# Design review: a minibinder against a DUF4160 domain-containing protein

A phenylalanine in a loop near the N terminus marked this site on the target, a bacterial DUF4160 domain-containing protein. Nearby lay a helical surface of mixed charged and nonpolar side chains.

Target sequence: MPKYFSFKVCGYYLYFTSKCIIEAMHVHASDSKLTEEGSAKFFVKGNGDSVLQEKGCLNDREINKIQAFIKDNYQSMYDKWQEYSKEGFYIGK

Starting binder, 63 residues: DEEELDALFELLSDVFFAKAMIRRYMEENGDEGARKRGKRVYNALEEMANRLIRIIEREAEEQ

Predicted structure:
Amino acid sequence: MPKYFSFKVCGYYLYFTSKCIIEAMHVHASDSKLTEEGSAKFFVKGNGDSVLQEKGCLNDREINKIQAFIKDNYQSMYDKWQEYSKEGFYIGK
Amino acid sequence: DEEELDALFELLSDVFFAKAMIRRYMEENGDEGARKRGKRVYNALEEMANRLIRIIEREAEEQ
């Protein structure tokens, strides 16, 4: 599972799975094992806003902080995503 | 060493949060002087984040 960064954000690694590279750009947040169980999932829009698809075990405060991080860093995350996927940013609502 | 990495991750997260707050301040403030001062703080926080990332990557490599 490729990580967007070598570091944790609010105690969570941000990563994506190879199973999901046929979807629009997304981010999973998981604490230490990079497992899908209990992880949060976000789709990332072209303006850096993100849509929470699954909350997992994260609370609202953690979700909000991660979304603020994505808003500030989405361009470098998109470059990483494009190394694995031909899909672009999330276009939905 | 894992405890050191976790402490560095917490510091980095604090820096990222501060960067997001300054960005919001600049976006919401119409005063050009305030935006210039905010940009200086933002750039300093970005440099701190970059230095922390280099330290984290070095520490992770040594483990």
């Amino acid at each position: 599972m490729p990580k967007y960064f070598s570091f944790k954000v609010c105690g969570y690694y941000l990563y994506f799975t190879s199973k999901c590279i046929i979807e629009a750009m997304h981010v999973h947040a998981s604490d230490s094992k990079l497992t899908e169980e209990g992880s949060a999932k976000f789709f990332v829009k072209g303006n850096g806003d993100s849509v929470l698809q699954e909350k997992g075990c994260l609370n609202d405060r953690e979700i909000n902080k991660i979304q603020a991080f994505i808003k500030d860093n989405y361009q470098s995350m998109y470059d990483k995503w494009q190394e694995y996927s031909k899909e672009g940013f999330y276009i939905g609502k | 060493d894992e405890e050191e990495l976790d402490a560095l991750f917490e510091l980095l997260s604090d820096v990222f949060f501060a960067k997001a707050m300054i960005r919001r301040y600049m976006e919401e403030n119409g005063d050009e002087g305030a935006r210039k001062r905010g940009k200086r703080v933002y750039n300093a926080l970005e440099e701190m984040a970059n230095r922390l990332i280099r330290i984290i990557e070095r520490e992770a490599e040594e483990q």

All structures and binding effects described here were computed, and none was measured. Each candidate added substitutions to the best design so far, beginning with a binder that could not be placed reliably on the target.

## F16M

Relative to the starting design, F16M weakened the predicted association. A flexible thioether replaced an aromatic ring in binder helix 1, but neither version had a dependable placement from which to explain the loss.

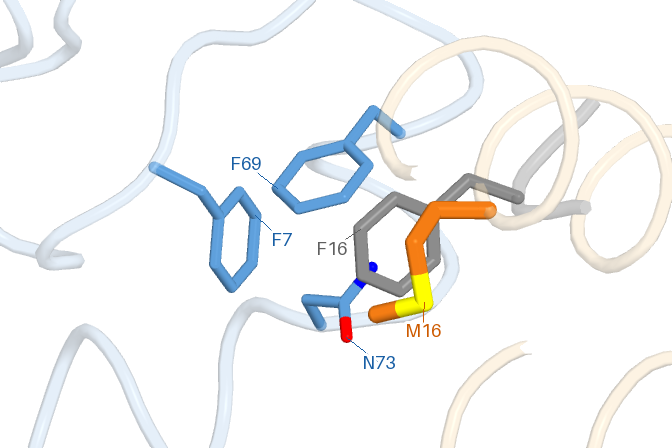
F16M, with the old side chain gray, the new one orange, and target Phe7, Phe69 and Asn73 blue. These views use one predicted model apiece and draw its polar contacts as dashes; a bond that most other predictions lack is treated as absent in the text.

## L12I+E57T

The L12I+E57T candidate was predicted to bind worse. Each binder helix received a beta-branched residue, a shape that helices generally disfavor. With the placement still uncertain, neither substitution could be singled out.

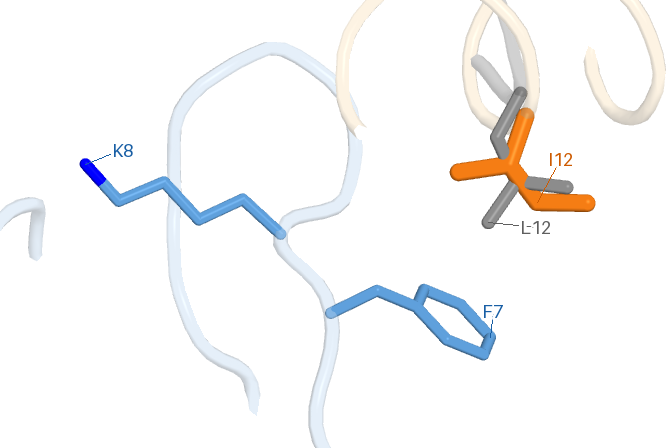
L12I with target Phe7 and Lys8.

## F9V

Computed affinity after F9V stood below that of the starting design. A ring in binder helix 1 became a small branched side chain, and no reliable contacts accounted for the decline.

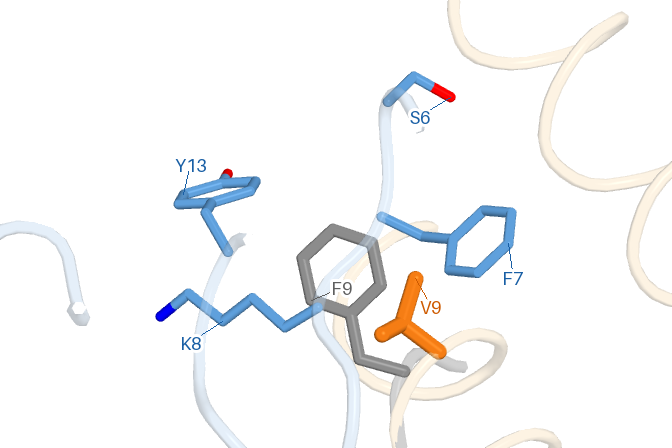
F9V with target Ser6, Phe7, Lys8 and Tyr13.

## D6L+F16Y

In the modelled complex, D6L+F16Y bound less favorably than the starting design, which therefore stayed in place. Binder helix 1 lost a negative charge and gained a ring hydroxyl, while the binding mode remained unresolved.

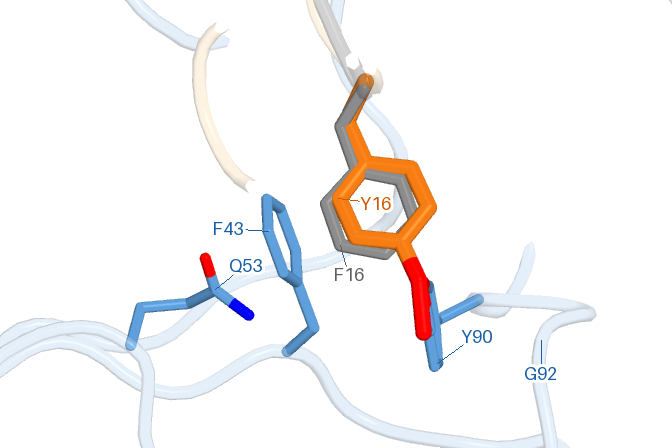
F16Y, with the old binder laid onto the new pose, and target Phe43, Gln53, Tyr90 and Gly92.

## S13T+F17W

S13T+F17W made for a better predicted binder, and both substitutions were carried forward. Helix 1 now had a defined position on the target. Binder Thr13 rested against target Cys10 and hydrogen-bonded to its backbone, while binder Trp17 lay across Asn64, Lys65 and Ala68 of the target helix.

Threonine offers a hydroxyl and a methyl in little space, which plausibly suited a close approach to the loop. The broad indole could cover both a small alanine and the carbon stems of its polar neighbors. Because the substitutions arrived together, their shares of the gain were unknown.

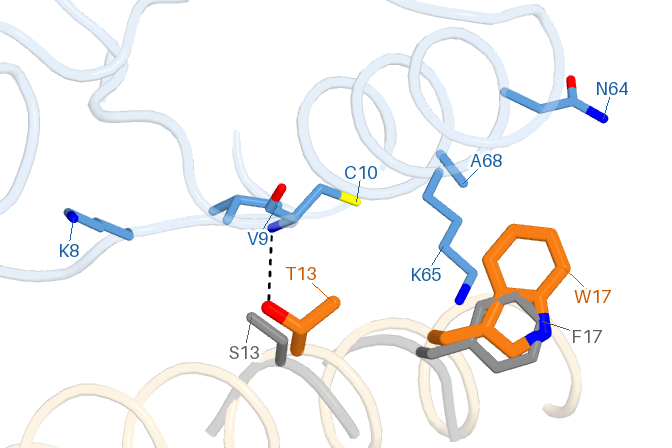
S13T+F17W with target Lys8, Val9, Cys10, Asn64, Lys65 and Ala68.

## E57D

Relative to the best design so far, E57D left the predicted association about the same and was not kept. Either acid on binder helix 2 hydrogen-bonded to target Ser6, suggesting that this contact tolerated a shorter reach.

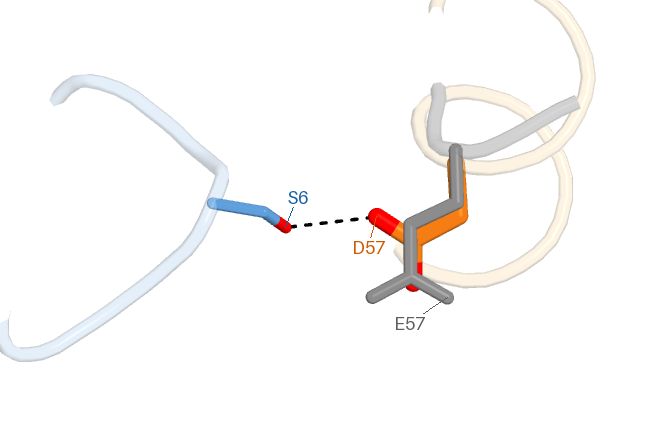
E57D with target Ser6.

## M21Q+N50A

The M21Q+N50A candidate was expected to bind about as well as the best design so far and was set aside. Binder positions 21, in helix 1, and 50, in helix 2, made no consistent contact before or after, probably explaining why their polarity mattered little.

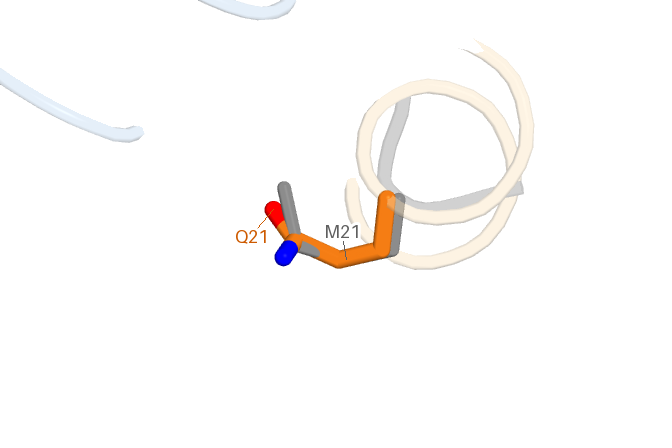
M21Q, with no target residue close enough to be drawn.

## A60Q

Predicted affinity after A60Q rose above that of the best design so far, and the substitution was kept. Alanine, near the end of binder helix 2, had made no lasting contact. Glutamine hydrogen-bonded to the backbone of target Ser6, so its longer, polar side chain apparently gave the helix another hold on the loop.

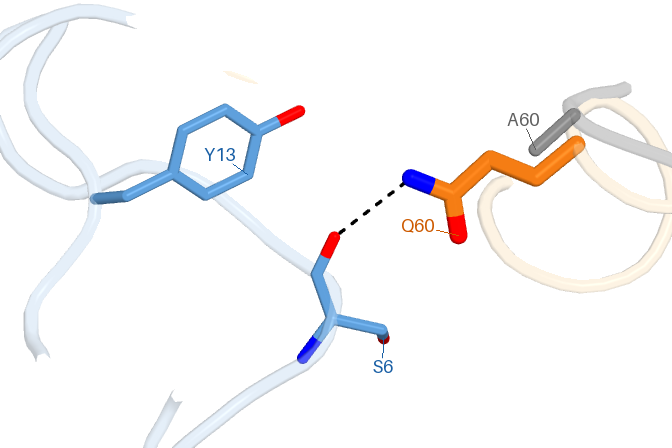
A60Q with target Ser6 and Tyr13.

## F9R+Q60M

In the modelled complex, F9R+Q60M bound far less favorably. Binder Phe9 had leaned against target Phe7 and Lys8, and binder Gln60 had held the backbone of target Ser6. The candidate had no reliable placement. Methionine lacks glutamine's hydrogen-bonding amide, and arginine may have been repelled by target Lys8, but these effects could not be separated.

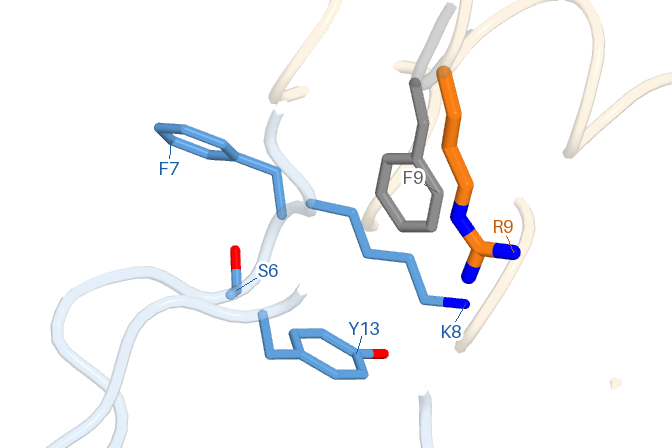
F9R with target Ser6, Phe7, Lys8 and Tyr13.

## W17Q

W17Q made for a far worse predicted binder. The indole's contacts with target Asn64, Lys65 and Ala68 disappeared, and the binder sat differently, with Gln17 hydrogen-bonded to the backbone of target Asp72. This suggested that a broad ring helped set the binder's orientation in a way the small amide could not.

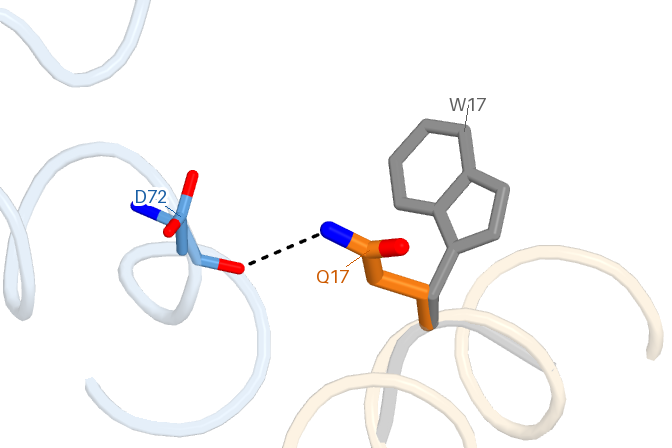
W17Q, with the old binder laid onto the new pose, and target Asp72.

## A20V

A20V weakened the computed association relative to the best design so far. In binder helix 1, Ala20 had only grazed target Ala68 and Asp72, whereas valine pressed against Ala68. Binder Asp6 gained a salt bridge to target Lys8, but binder Arg23 lost its contact with target Lys71. The added bulk may have nudged the helix out of a better fit.

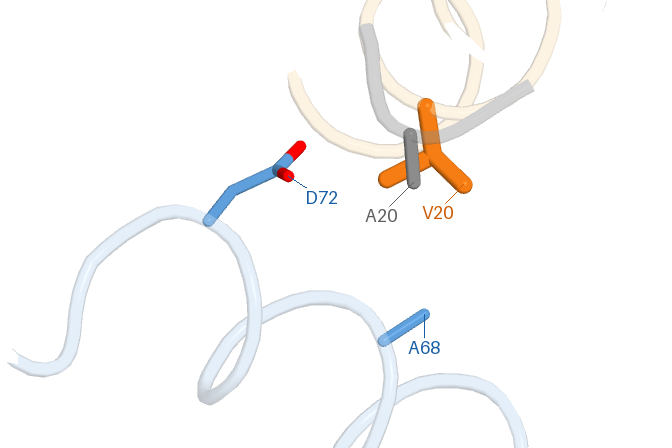
A20V with target Ala68 and Asp72.

## F9A+A20P

The F9A+A20P candidate was predicted to bind far worse. Alanine removed the ring that had met target Phe7 and Lys8, and proline probably distorted binder helix 1, since it cannot donate a backbone hydrogen bond. No trustworthy arrangement remained, and either substitution could have contributed.

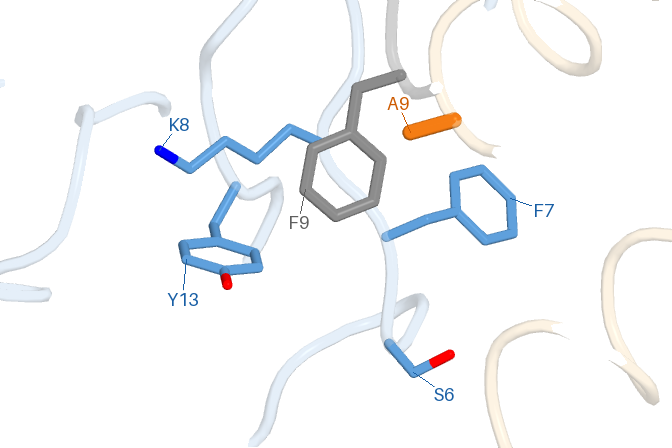
F9A with target Ser6, Phe7, Lys8 and Tyr13.

## L12Y

Computed affinity after L12Y fell far below that of the best design so far. Leu12, in binder helix 1, had nestled against target Phe7, and with tyrosine the placement became uncertain. A larger, rigid ring with a polar tip probably fitted that nonpolar contact poorly.

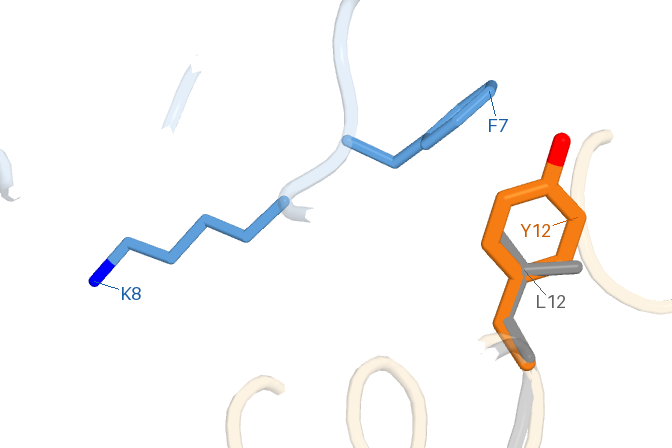
L12Y laid onto the earlier design's pose, with target Phe7 and Lys8.

## T13M

In the modelled complex, T13M bound far less favorably. Methionine reached target Phe7, Val9 and Phe69 but gave up threonine's packing and backbone hydrogen bond at target Cys10. Binder Trp17 also lost contact with target Ala68, and binder Arg23 with target Lys71. The longer side chain seemed to gain hydrophobic contact at the expense of the fit farther along the helix.

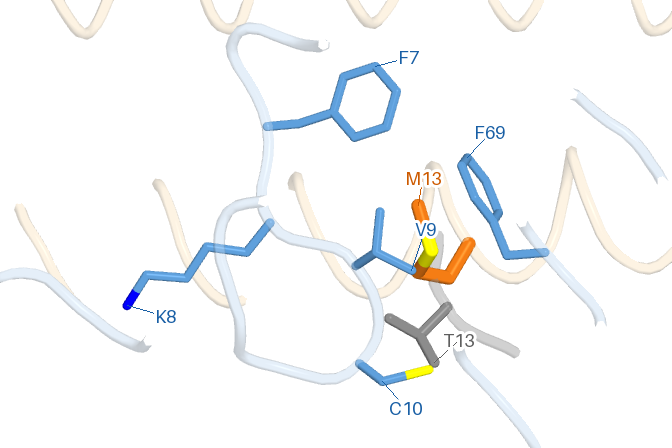
T13M with target Phe7, Lys8, Val9, Cys10 and Phe69.

## F16L+R23K

F16L+R23K made for a far worse predicted binder. Binder Phe16 had spanned target Phe7 and Phe69, while leucine reached only Phe69. Binder Lys23 preserved the salt bridge to target Asp72 but lost arginine's contact with target Lys71. Although their effects were not isolated, the pair suggested that preserving hydrophobicity and charge was insufficient without the matching shapes.

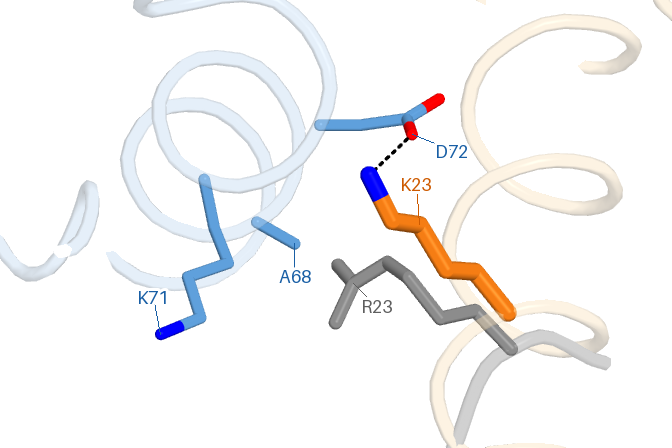
R23K with target Ala68, Lys71 and Asp72.

## I56F+E57Q

Relative to the best design so far, I56F+E57Q weakened the predicted association. In binder helix 2, Ile56 had lightly brushed target Phe7, and phenylalanine instead lay against target Ser6. Binder positions 57 and 60 both lost their hydrogen bonds to that serine. The ring may have crowded them, or the neutral amide may have been a poorer partner than the acid.

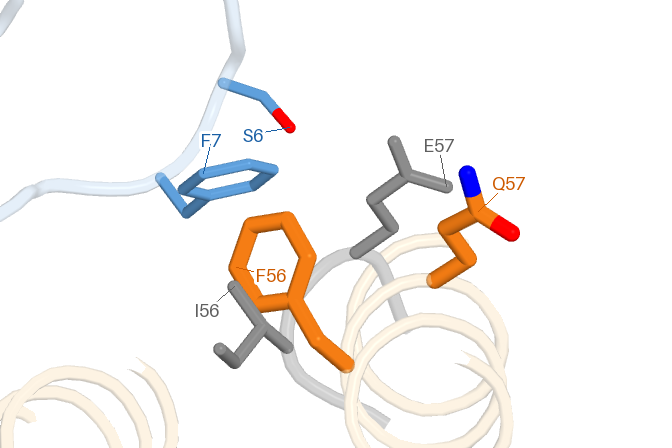
I56F+E57Q with target Ser6 and Phe7.

## L12R+Q60R

The L12R+Q60R candidate was expected to bind far worse. Long, positive side chains replaced the binder's leucine against target Phe7 and its glutamine at the target Ser6 backbone, leaving no dependable binding mode. The result was consistent with L12Y, although position 60 could also have been responsible.

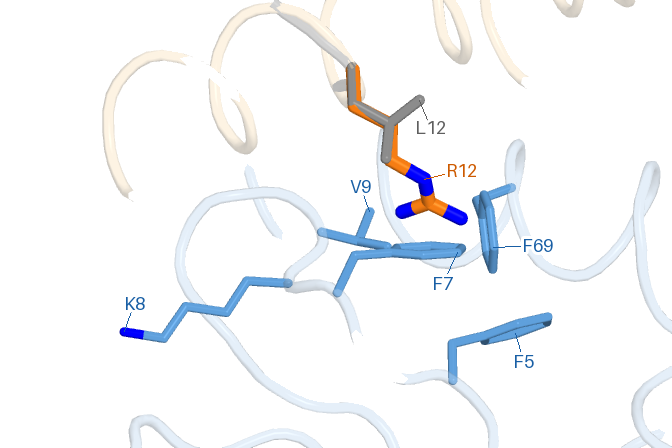
L12R laid onto the earlier design's pose, with target Phe5, Phe7, Lys8, Val9 and Phe69.

## F9N+Y42R

Predicted affinity after F9N+Y42R stood far above that of the best design so far, and both substitutions were kept. Binder Asn9 gave up contact with target Phe7 but stayed against target Lys8 and hydrogen-bonded to its backbone. In binder helix 2, Tyr42 had touched and hydrogen-bonded to target Asp72, whereas Arg42 made no persistent contact.

Elsewhere, binder Phe16 gained contact with target Val9, binder Arg23 hydrogen-bonded to the backbone of target Ala68, and binder Glu57 settled against target Ser6. A short amide may have suited the loop backbone, or removing tyrosine may have let the helices seat better. Neither substitution was tried alone.

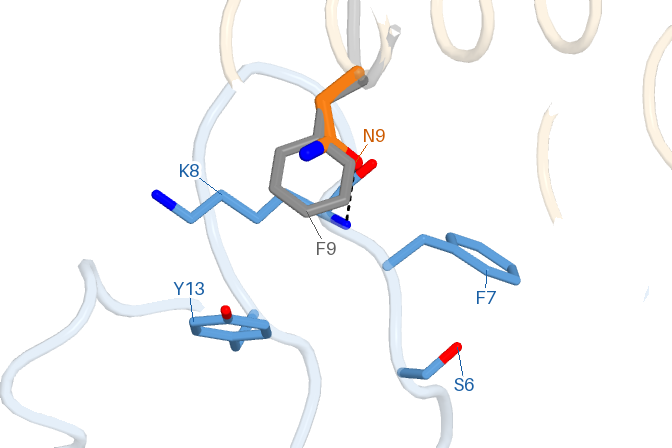
F9N with target Ser6, Phe7, Lys8 and Tyr13.

## F9N+S13T+F17W+Y42R+A60Q

The best design overall carried these substitutions. It was predicted to bind far better than the start, with a confidently modelled interface.

Final sequence: DEEELDALNELLTDVFWAKAMIRRYMEENGDEGARKRGKRVRNALEEMANRLIRIIEREQEEQ

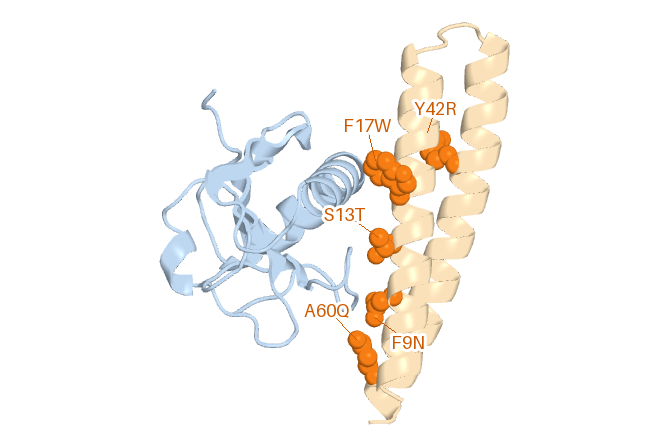
The whole final complex, with the target pale blue, the binder pale orange and side chains that differ from the start as orange spheres.

## What this target wanted from a binder

The predictions favored a nonpolar center around target Phe7, supplied by binder Leu12, Phe16 and Ile53, with the Phe16 ring also reaching target Val9 and Phe69. Binder Ile53 was never varied. Along the target helix, they favored a broad aromatic at binder position 17, a small alanine at 20, and an arginine at 23 that combined packing with a salt bridge to target Asp72.

Along the loop, they favored polar side chains that reached the target's backbone: binder Asn9 to Lys8, Thr13 to Cys10 and Gln60 to Ser6. Either acid served at binder position 57. Binder Arg42 accompanied the large gain without a steady contact of its own.

The predictions argued against extra bulk at binder positions 12, 13 and 20, and against trading Trp17 for a smaller polar residue. Paired substitutions also cautioned, less directly, against proline in helix 1, arginine facing the loop, trimming binder Phe16 and Arg23, and disrupting the hydrogen bonds to target Ser6.